Biochemist: The target is a YolD-like family protein from Priestia, possibly a single domain of it: MEQINFILIEALHTNKQVYLTYYKKGQCITEKGFIQFVDFLGNLFVFIDEVFELKNKMRLSELIDVHFT

The starting design is a 94-residue minibinder: SMSKSDVIEIVRKILSIAKEILEKADDENSEHAERFIEILEGLLDKLEESDEDEFSEEELKKLVKKVVKQFKSFLKKLEIEDPAVEEFLEEILN

Folding the sequences together gives this model.
């Protein structure tokens, strides 16, 4: 059972801020923000960064780690 | 009206100014400028990789306001006052 999936669901329902670490173009990137949407079957989630409040559509397969601030 | 390419151009101009500031910065201001540049470069990457219809015109206008706000905060932290930069920012918002 993946702890990342449980944290994503809790973050989505509580709207609490998380640190999100994901893989992009050979780099690991960590950002603060909020989870707005999760679709496990579609391999998709939406992350809203705290600085610009910009929606980021990402694949769950790119996600390395997530934890509450 | 506001397009994604308009926002990219605005971000690139602000990034250019921030890089000039970094070139002349002392150690303390250098750290602030490097962090601000990293944030803007991240935003630029996201905009350049996004689909053409991913952001509405309204979302793009809000993004520009937030970019200008972040840049003004950066300038205030470094105690920089430049009338040409202030005029540029007023033109962007109006």
């Amino acid at each position: 059972m993946e702890q990342i999936n449980f944290i994503l669901i809790e973050a989505l329902h509580t709207n609490k801020q998380v640190y999100l670490t994901y893989y992009k173009k050979g780099q690991c990137i960590t950002e603060k923000g909020f989870i707005q949407f999760v679709d496990f079957l579609g391999n998709l989630f939406v992350f809203i960064d705290e600085v610009f409040e910009l929606k980021n559509k990402m694949r769950l397969s790119e996600l390395i780690d997530v934890h509450f601030t | 009206s506001m397009s994604k390419s308009d926002v990219i151009e605005i971000v690139r101009k602000i990034l250019s100014i921030a890089k000039e500031i970094l070139e002349k910065a002392d150690d303390e201001n250098s750290e602030h400028a490097e962090r601000f540049i990293e944030i803007l470069e991240g935003l630029l990457d996201k905009l350049e990789e996004s689909d053409e219809d991913e952001f509405s015109e309204e979302e793009l206008k809000k993004l520009v306001k937030k970019v200008v706000k972040q840049f003004k905060s950066f300038l205030k932290k470094l105690e920089i006052e430049d009338p040409a930069v202030e005029e540029f920012l007023e033109e962007i918002l109006n």

Where do they meet?

Structural biologist: The binder's second and third helices lie against target strands and loops. Binder residues I39, L40, L43, L63, K66 and V67 gather around the target's loop residue F52. The binder's K46 pairs with target E31 on a strand, and its E49 with target K24 and K25. All the structures and effects here come from computation, not from experimental measurement.

Biochemist: Binder E59, in helix 3, grazes target K55. What does E59K do?

Structural biologist: It is predicted to be tolerated, with no gain, so the starting design remains the current lead. K59 brushes target L54, and binder K66 stops packing against target E53. Position 59 seems too peripheral here for its charge to matter much.

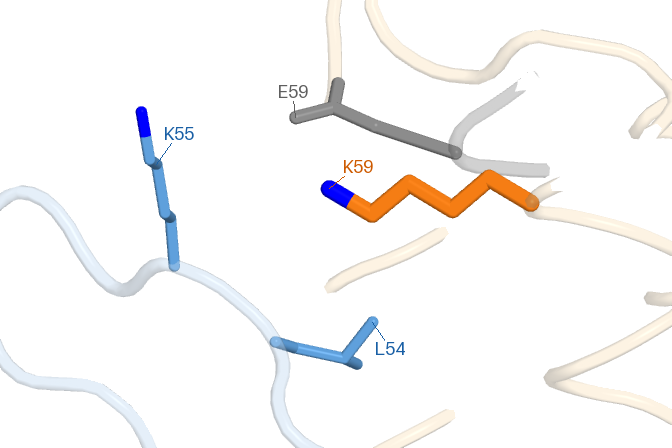
E59K is shown with the old side chain in gray, the new one in orange, and target L54 and K55 in blue. In every panel, a dashed line is a polar contact in that particular model; the text counts only contacts that most of the models share.

Biochemist: And E59M, replacing that same glutamate near target K55?

Structural biologist: Predicted binding is essentially unchanged, and the change is not kept. M59 finds no lasting partner, and binder K46 loses its packing against target L54. The methionine apparently has nothing to bury itself against.

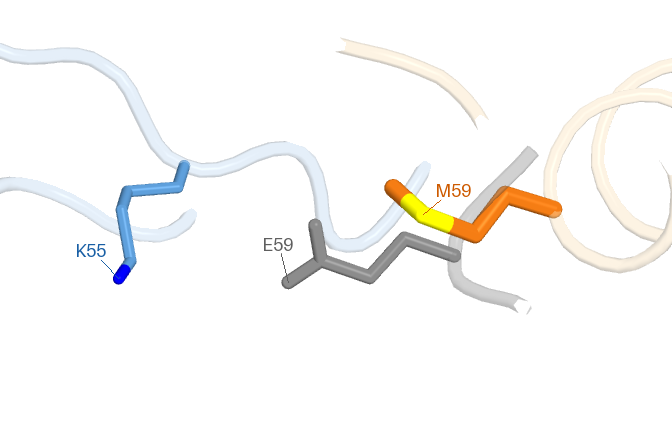
E59M is shown beside target K55.

Biochemist: Binder L63, also in helix 3, rests against target F52. What about L63T?

Structural biologist: This candidate is predicted to bind about as well, so the current lead stays. T63 only skims target F52 and L54. Elsewhere, binder D45 gains a salt bridge to target K25, while binder L47 and F55 meet target L54 and K55, respectively, which may offset the lost packing.

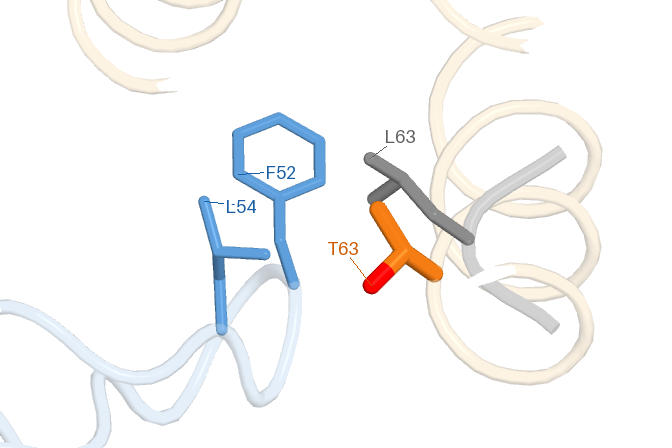
L63T is shown with target F52 and L54.

Biochemist: In the same helix, binder K66 lies against target F52 and E53 and forms a salt bridge with the latter. How does K66N fare?

Structural biologist: It is predicted to improve binding and becomes the current lead. N66 still touches target F52 and now hydrogen bonds to its backbone, while binder K62 takes over the salt bridge to target E53. The short amide probably helps by adding a backbone bond without the interface losing a charge pair.

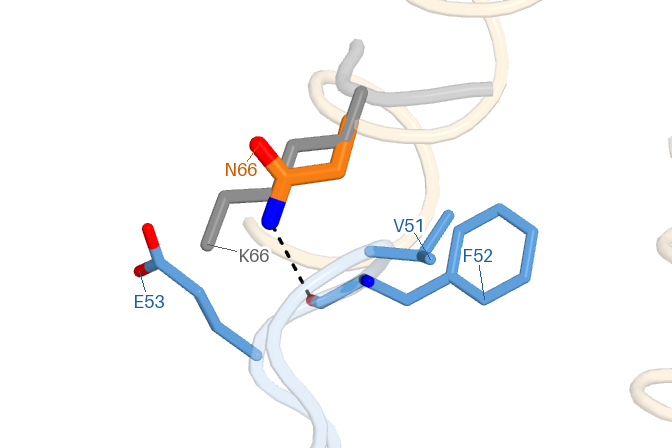
K66N is shown with target V51, F52 and E53.

Biochemist: Binder N66 now holds target F52, and binder Q70, a turn away, touches target V51 and F52. What happens with N66R and Q70R together?

Structural biologist: That candidate is a poorer predicted binder and is dropped. R70 hydrogen bonds to the backbone of target V51. R66 pairs with target E53 in place of binder K62, but lacks the backbone bond to target F52. That loss may be the cause, though the two changes cannot be separated.

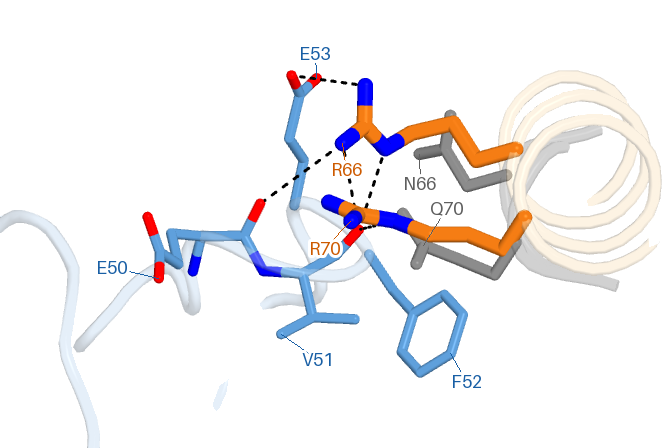
N66R and Q70R are shown with target E50, V51, F52 and E53.

Biochemist: Binder K46, in helix 2, forms a salt bridge with target E31, lies against target L54 and N56, and hydrogen bonds to the latter. What does K46L do?

Structural biologist: It is predicted to impair binding severely and is discarded. No reliable bound arrangement emerges, so its contacts are unknown. Leucine can supply neither the charge nor the hydrogen bond, which is the likely problem.

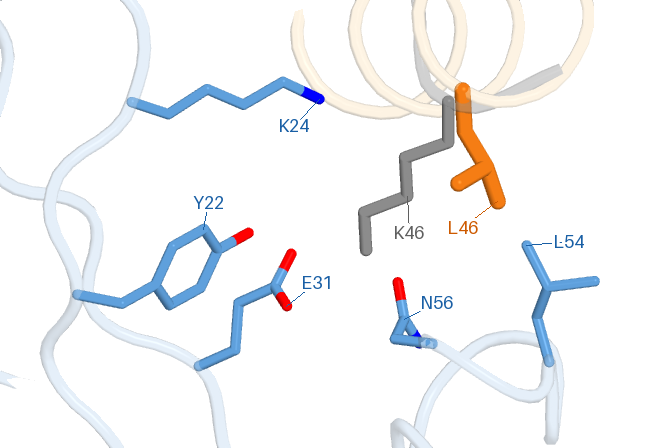
K46L is overlaid on the earlier design's pose, with target residues including E31, L54 and N56.

Biochemist: Back at binder N66, with its bond to the backbone of target F52, what about N66E?

Structural biologist: It is predicted to bind far worse, so asparagine stays. The binder cannot be placed with confidence. Glutamate cannot donate a hydrogen bond as the amide can, and its charge may also be repelled by target E53.

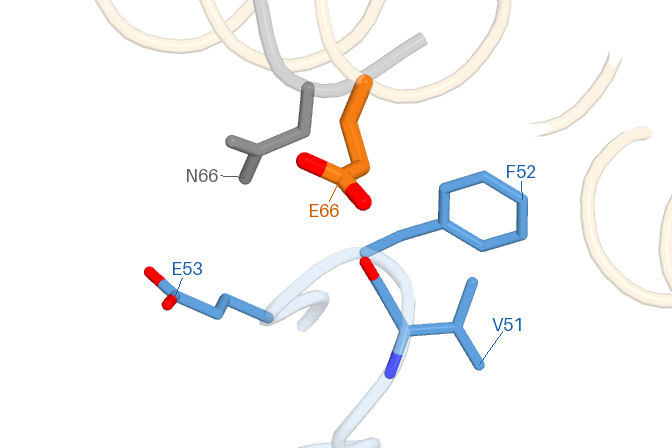
N66E is shown with target V51, F52 and E53.

Biochemist: Suppose K46M is combined with E54R. Binder K46 contacts target E31, L54 and N56, while binder E54, in a loop, leans on target K57.

Structural biologist: The pair is predicted to be very damaging and is not kept. The binding geometry is uncertain. Methionine mimics lysine's long chain without its charged tip, so the result fits K46L, but E54R could contribute too.

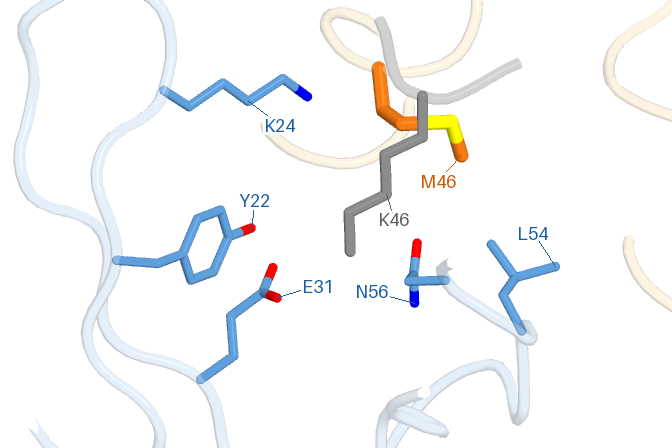
K46M is shown with target residues including E31, L54 and N56.

Biochemist: Binder F55, in that loop, sits against target L54 and K55. What comes of F55Y?

Structural biologist: It is predicted to strengthen binding, and joins K66N in the current lead. Y55 keeps both contacts and adds a hydrogen bond to the backbone of target K55. Tyrosine probably suits this spot because it preserves the ring while offering a hydroxyl to the strand.

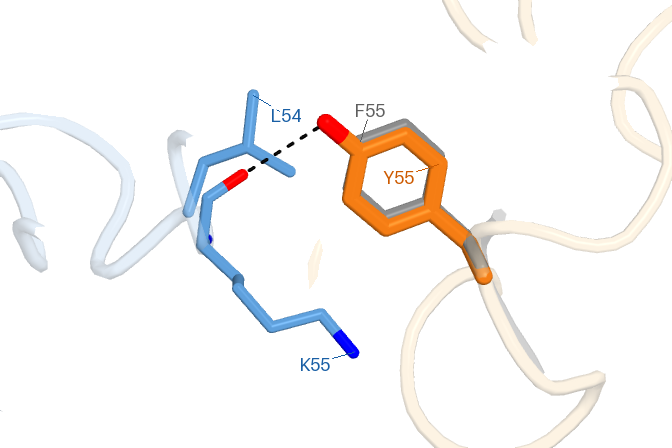
F55Y is shown with target L54 and K55.

Biochemist: Binder L43, in helix 2, presses against target F52. How about L43N?

Structural biologist: This is a much poorer predicted binder, and leucine is retained. There is no dependable model of the complex, but a polar amide presumably makes a bad substitute in the hydrophobic pocket around that target ring.

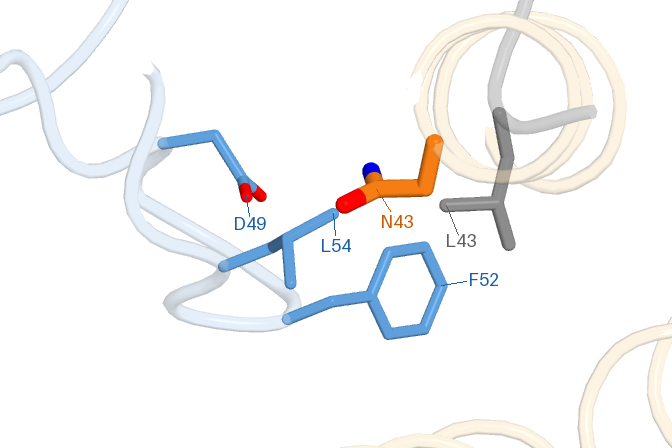
L43N is shown with target D49, F52 and L54.

Biochemist: And Q70L, where the binder's glutamine touches target V51 and F52?

Structural biologist: It is predicted to be neutral, so the current lead keeps Q70. L70 covers the same two residues. Binder L40 gains contact with target F52, while binder K46 loses contact with target L54. Either side chain seems able to provide the packing at position 70.

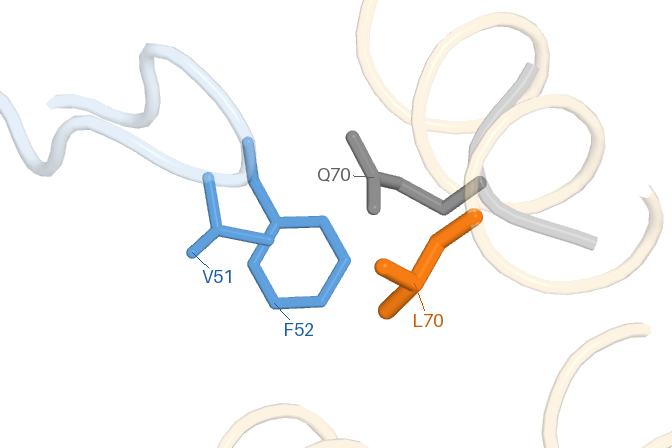
Q70L is shown with target V51 and F52.

Biochemist: In helix 2, binder I39 touches target F52, and binder G42 has no consistent partner. What do I39H and G42L do together?

Structural biologist: They are predicted to improve binding greatly, and both enter the current lead. H39 lies against target V51 and F52, and L42 reaches target I29 and E31. Binder F36 and L40 gain packing on target F52, although binder L63 leaves it and binder K62 stops packing against target E53. Leucine plausibly fills a gap over the strand while histidine covers more of the loop, but neither can be credited alone.

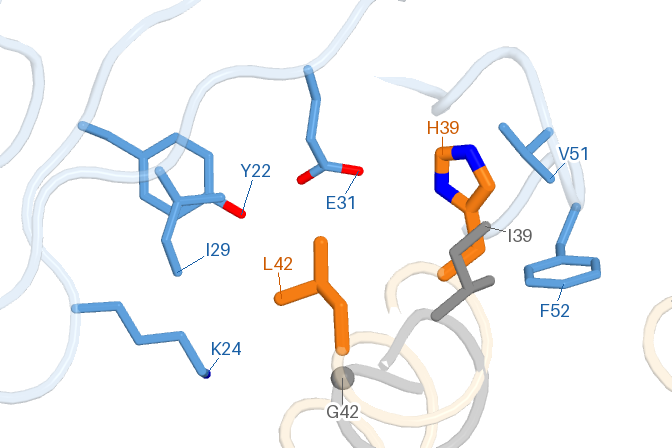
I39H and G42L are shown with target residues including I29, E31, V51 and F52.

Biochemist: Binder D45, in helix 2, makes only glancing contact with target K24. What about D45P?

Structural biologist: It is predicted to weaken binding and is left out. P45 has no persistent target contact. Proline lacks the backbone NH that a helix needs, so it may distort the stretch carrying binder L42 and K46.

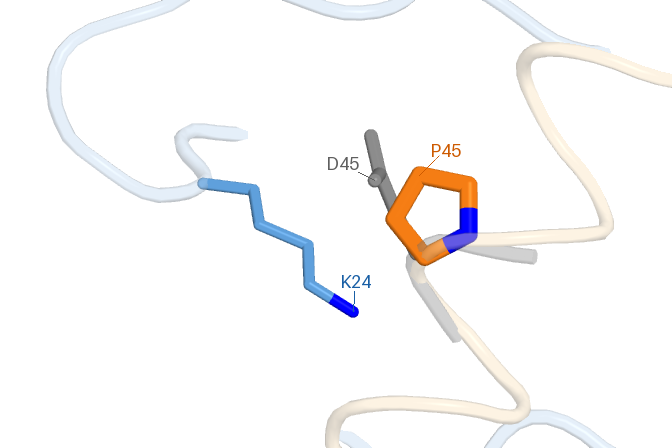
D45P is shown beside target K24.

Biochemist: And D45S, for the same aspartate near target K24?

Structural biologist: That is predicted to be tolerated without benefit, leaving the current lead as it is. S45 grazes target K24 much as aspartate does. This suggests that the charge is dispensable and that proline's cost lies in the backbone.

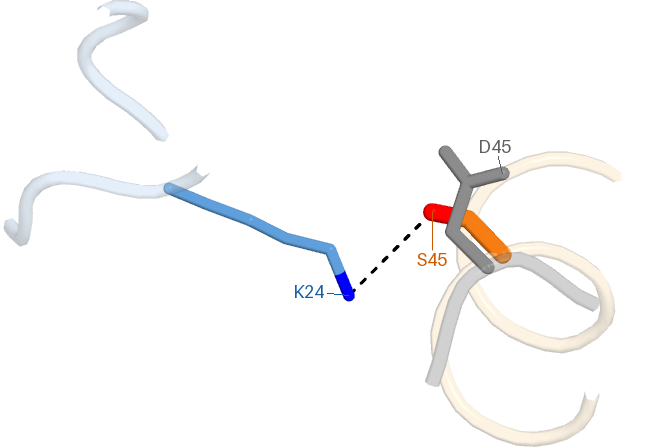
D45S is shown beside target K24.

Biochemist: Binder H39 covers target V51 and F52, and binder L42 covers target I29 and E31. How does H39Y with L42T compare?

Structural biologist: The candidate is predicted to bind much worse, and neither change is kept. Y39 retains histidine's partners, but T42 touches target F52 instead of the strand. Binder F36 and L40 lose that ring, and binder K46 trades packing on target L54 for it. Lost strand coverage or crowding by tyrosine could each be responsible.

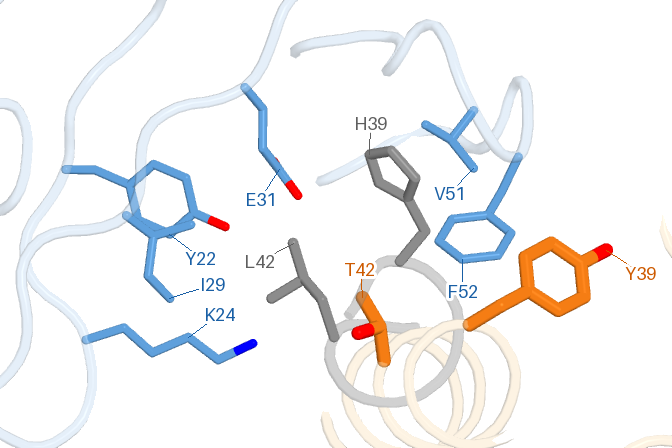
H39Y and L42T are shown with target residues including I29, E31, V51 and F52.

Biochemist: What about K46V, replacing the binder lysine that engages target E31, L54 and N56?

Structural biologist: It is predicted to impair binding, so lysine stays. V46 still touches target N56, but the salt bridge and hydrogen bond are gone. Binder L42 and D45 now meet target K24, and D45 pairs with target K25, apparently without making up the loss. As with leucine and methionine, the missing charged tip is the likely cause.

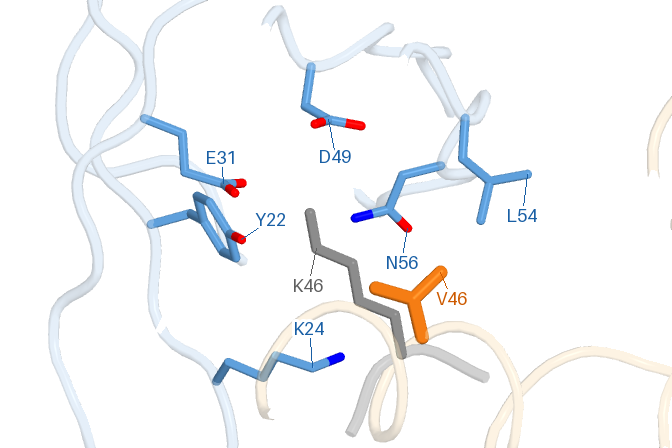
K46V is shown with target residues including K24, E31, L54 and N56.

Biochemist: Binder L42 rests on target I29 and E31. What does L42N do by itself?

Structural biologist: It is predicted to weaken binding sharply and is not adopted. N42 hydrogen bonds to target E31 but loses the packing on both residues. Nonpolar coverage seems to be worth much more here than a new polar bond.

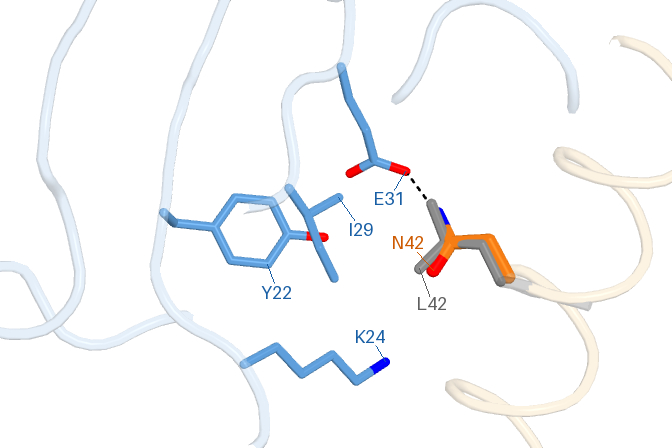
L42N is shown with target Y22, K24, I29 and E31.

Biochemist: And L42I with E49R? Binder L42 lies on target I29 and E31, and binder E49, further along helix 2, forms salt bridges with target K24 and K25.

Structural biologist: Together they make a far poorer predicted binder, so the current lead stands. I42 only skims target I29, T30 and E31. R49 contacts target K24, K25 and Q27, hydrogen bonding to the last two, but the salt bridges disappear. Target K55 also loses its packing with binder Y55 and its salt bridge to binder E59. Isoleucine's branching near the backbone may fit badly, and arginine puts positive charge beside lysines, but their shares are unresolved.

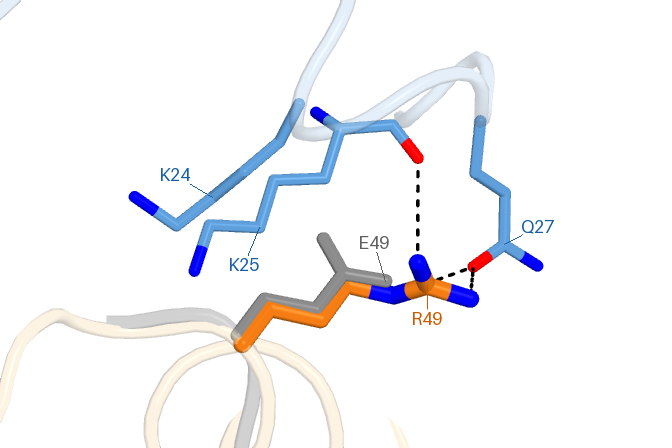
E49R is shown with target K24, K25 and Q27, with the old binder overlaid on the new pose.

Biochemist: Which design comes out best overall?

Structural biologist: The one carrying I39H, G42L, F55Y and K66N. It is predicted to bind far better than the starting design, and its interface is modelled with confidence. Its sequence is: SMSKSDVIEIVRKILSIAKEILEKADDENSEHAERFIEHLELLLDKLEESDEDEYSEEELKKLVKNVVKQFKSFLKKLEIEDPAVEEFLEEILN

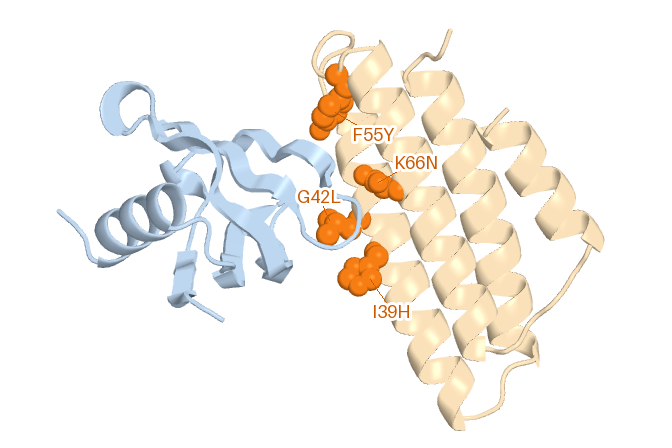
The final complex is shown with the target in pale blue, the binder in pale orange, and the side chains that differ from the start as orange spheres.

Biochemist: So what does this target want from a binder?

Structural biologist: The predictions favor a largely hydrophobic pocket around target F52, built from binder F36, L40, L43 and V67, with H39 and Q70 also covering target V51. They favor leucine at binder position 42, lying over target I29 and E31. Histidine at 39 accompanies that leucine, but its own contribution is never isolated.

Around this packing, they favor hydrogen bonds to the target backbone, from asparagine at binder position 66 to target F52 and from tyrosine at binder position 55 to target K55. Charges are best matched, with lysine at binder position 46 facing target E31 and, less certainly, glutamate at 49 facing target K24 and K25.

Binder positions 45, 59, 63 and 70 accept some substitutions without predicted gain. The predictions argue against a nonpolar residue at 46, a small polar one at 42 or 43, glutamate at 66, and proline in the helix at 45.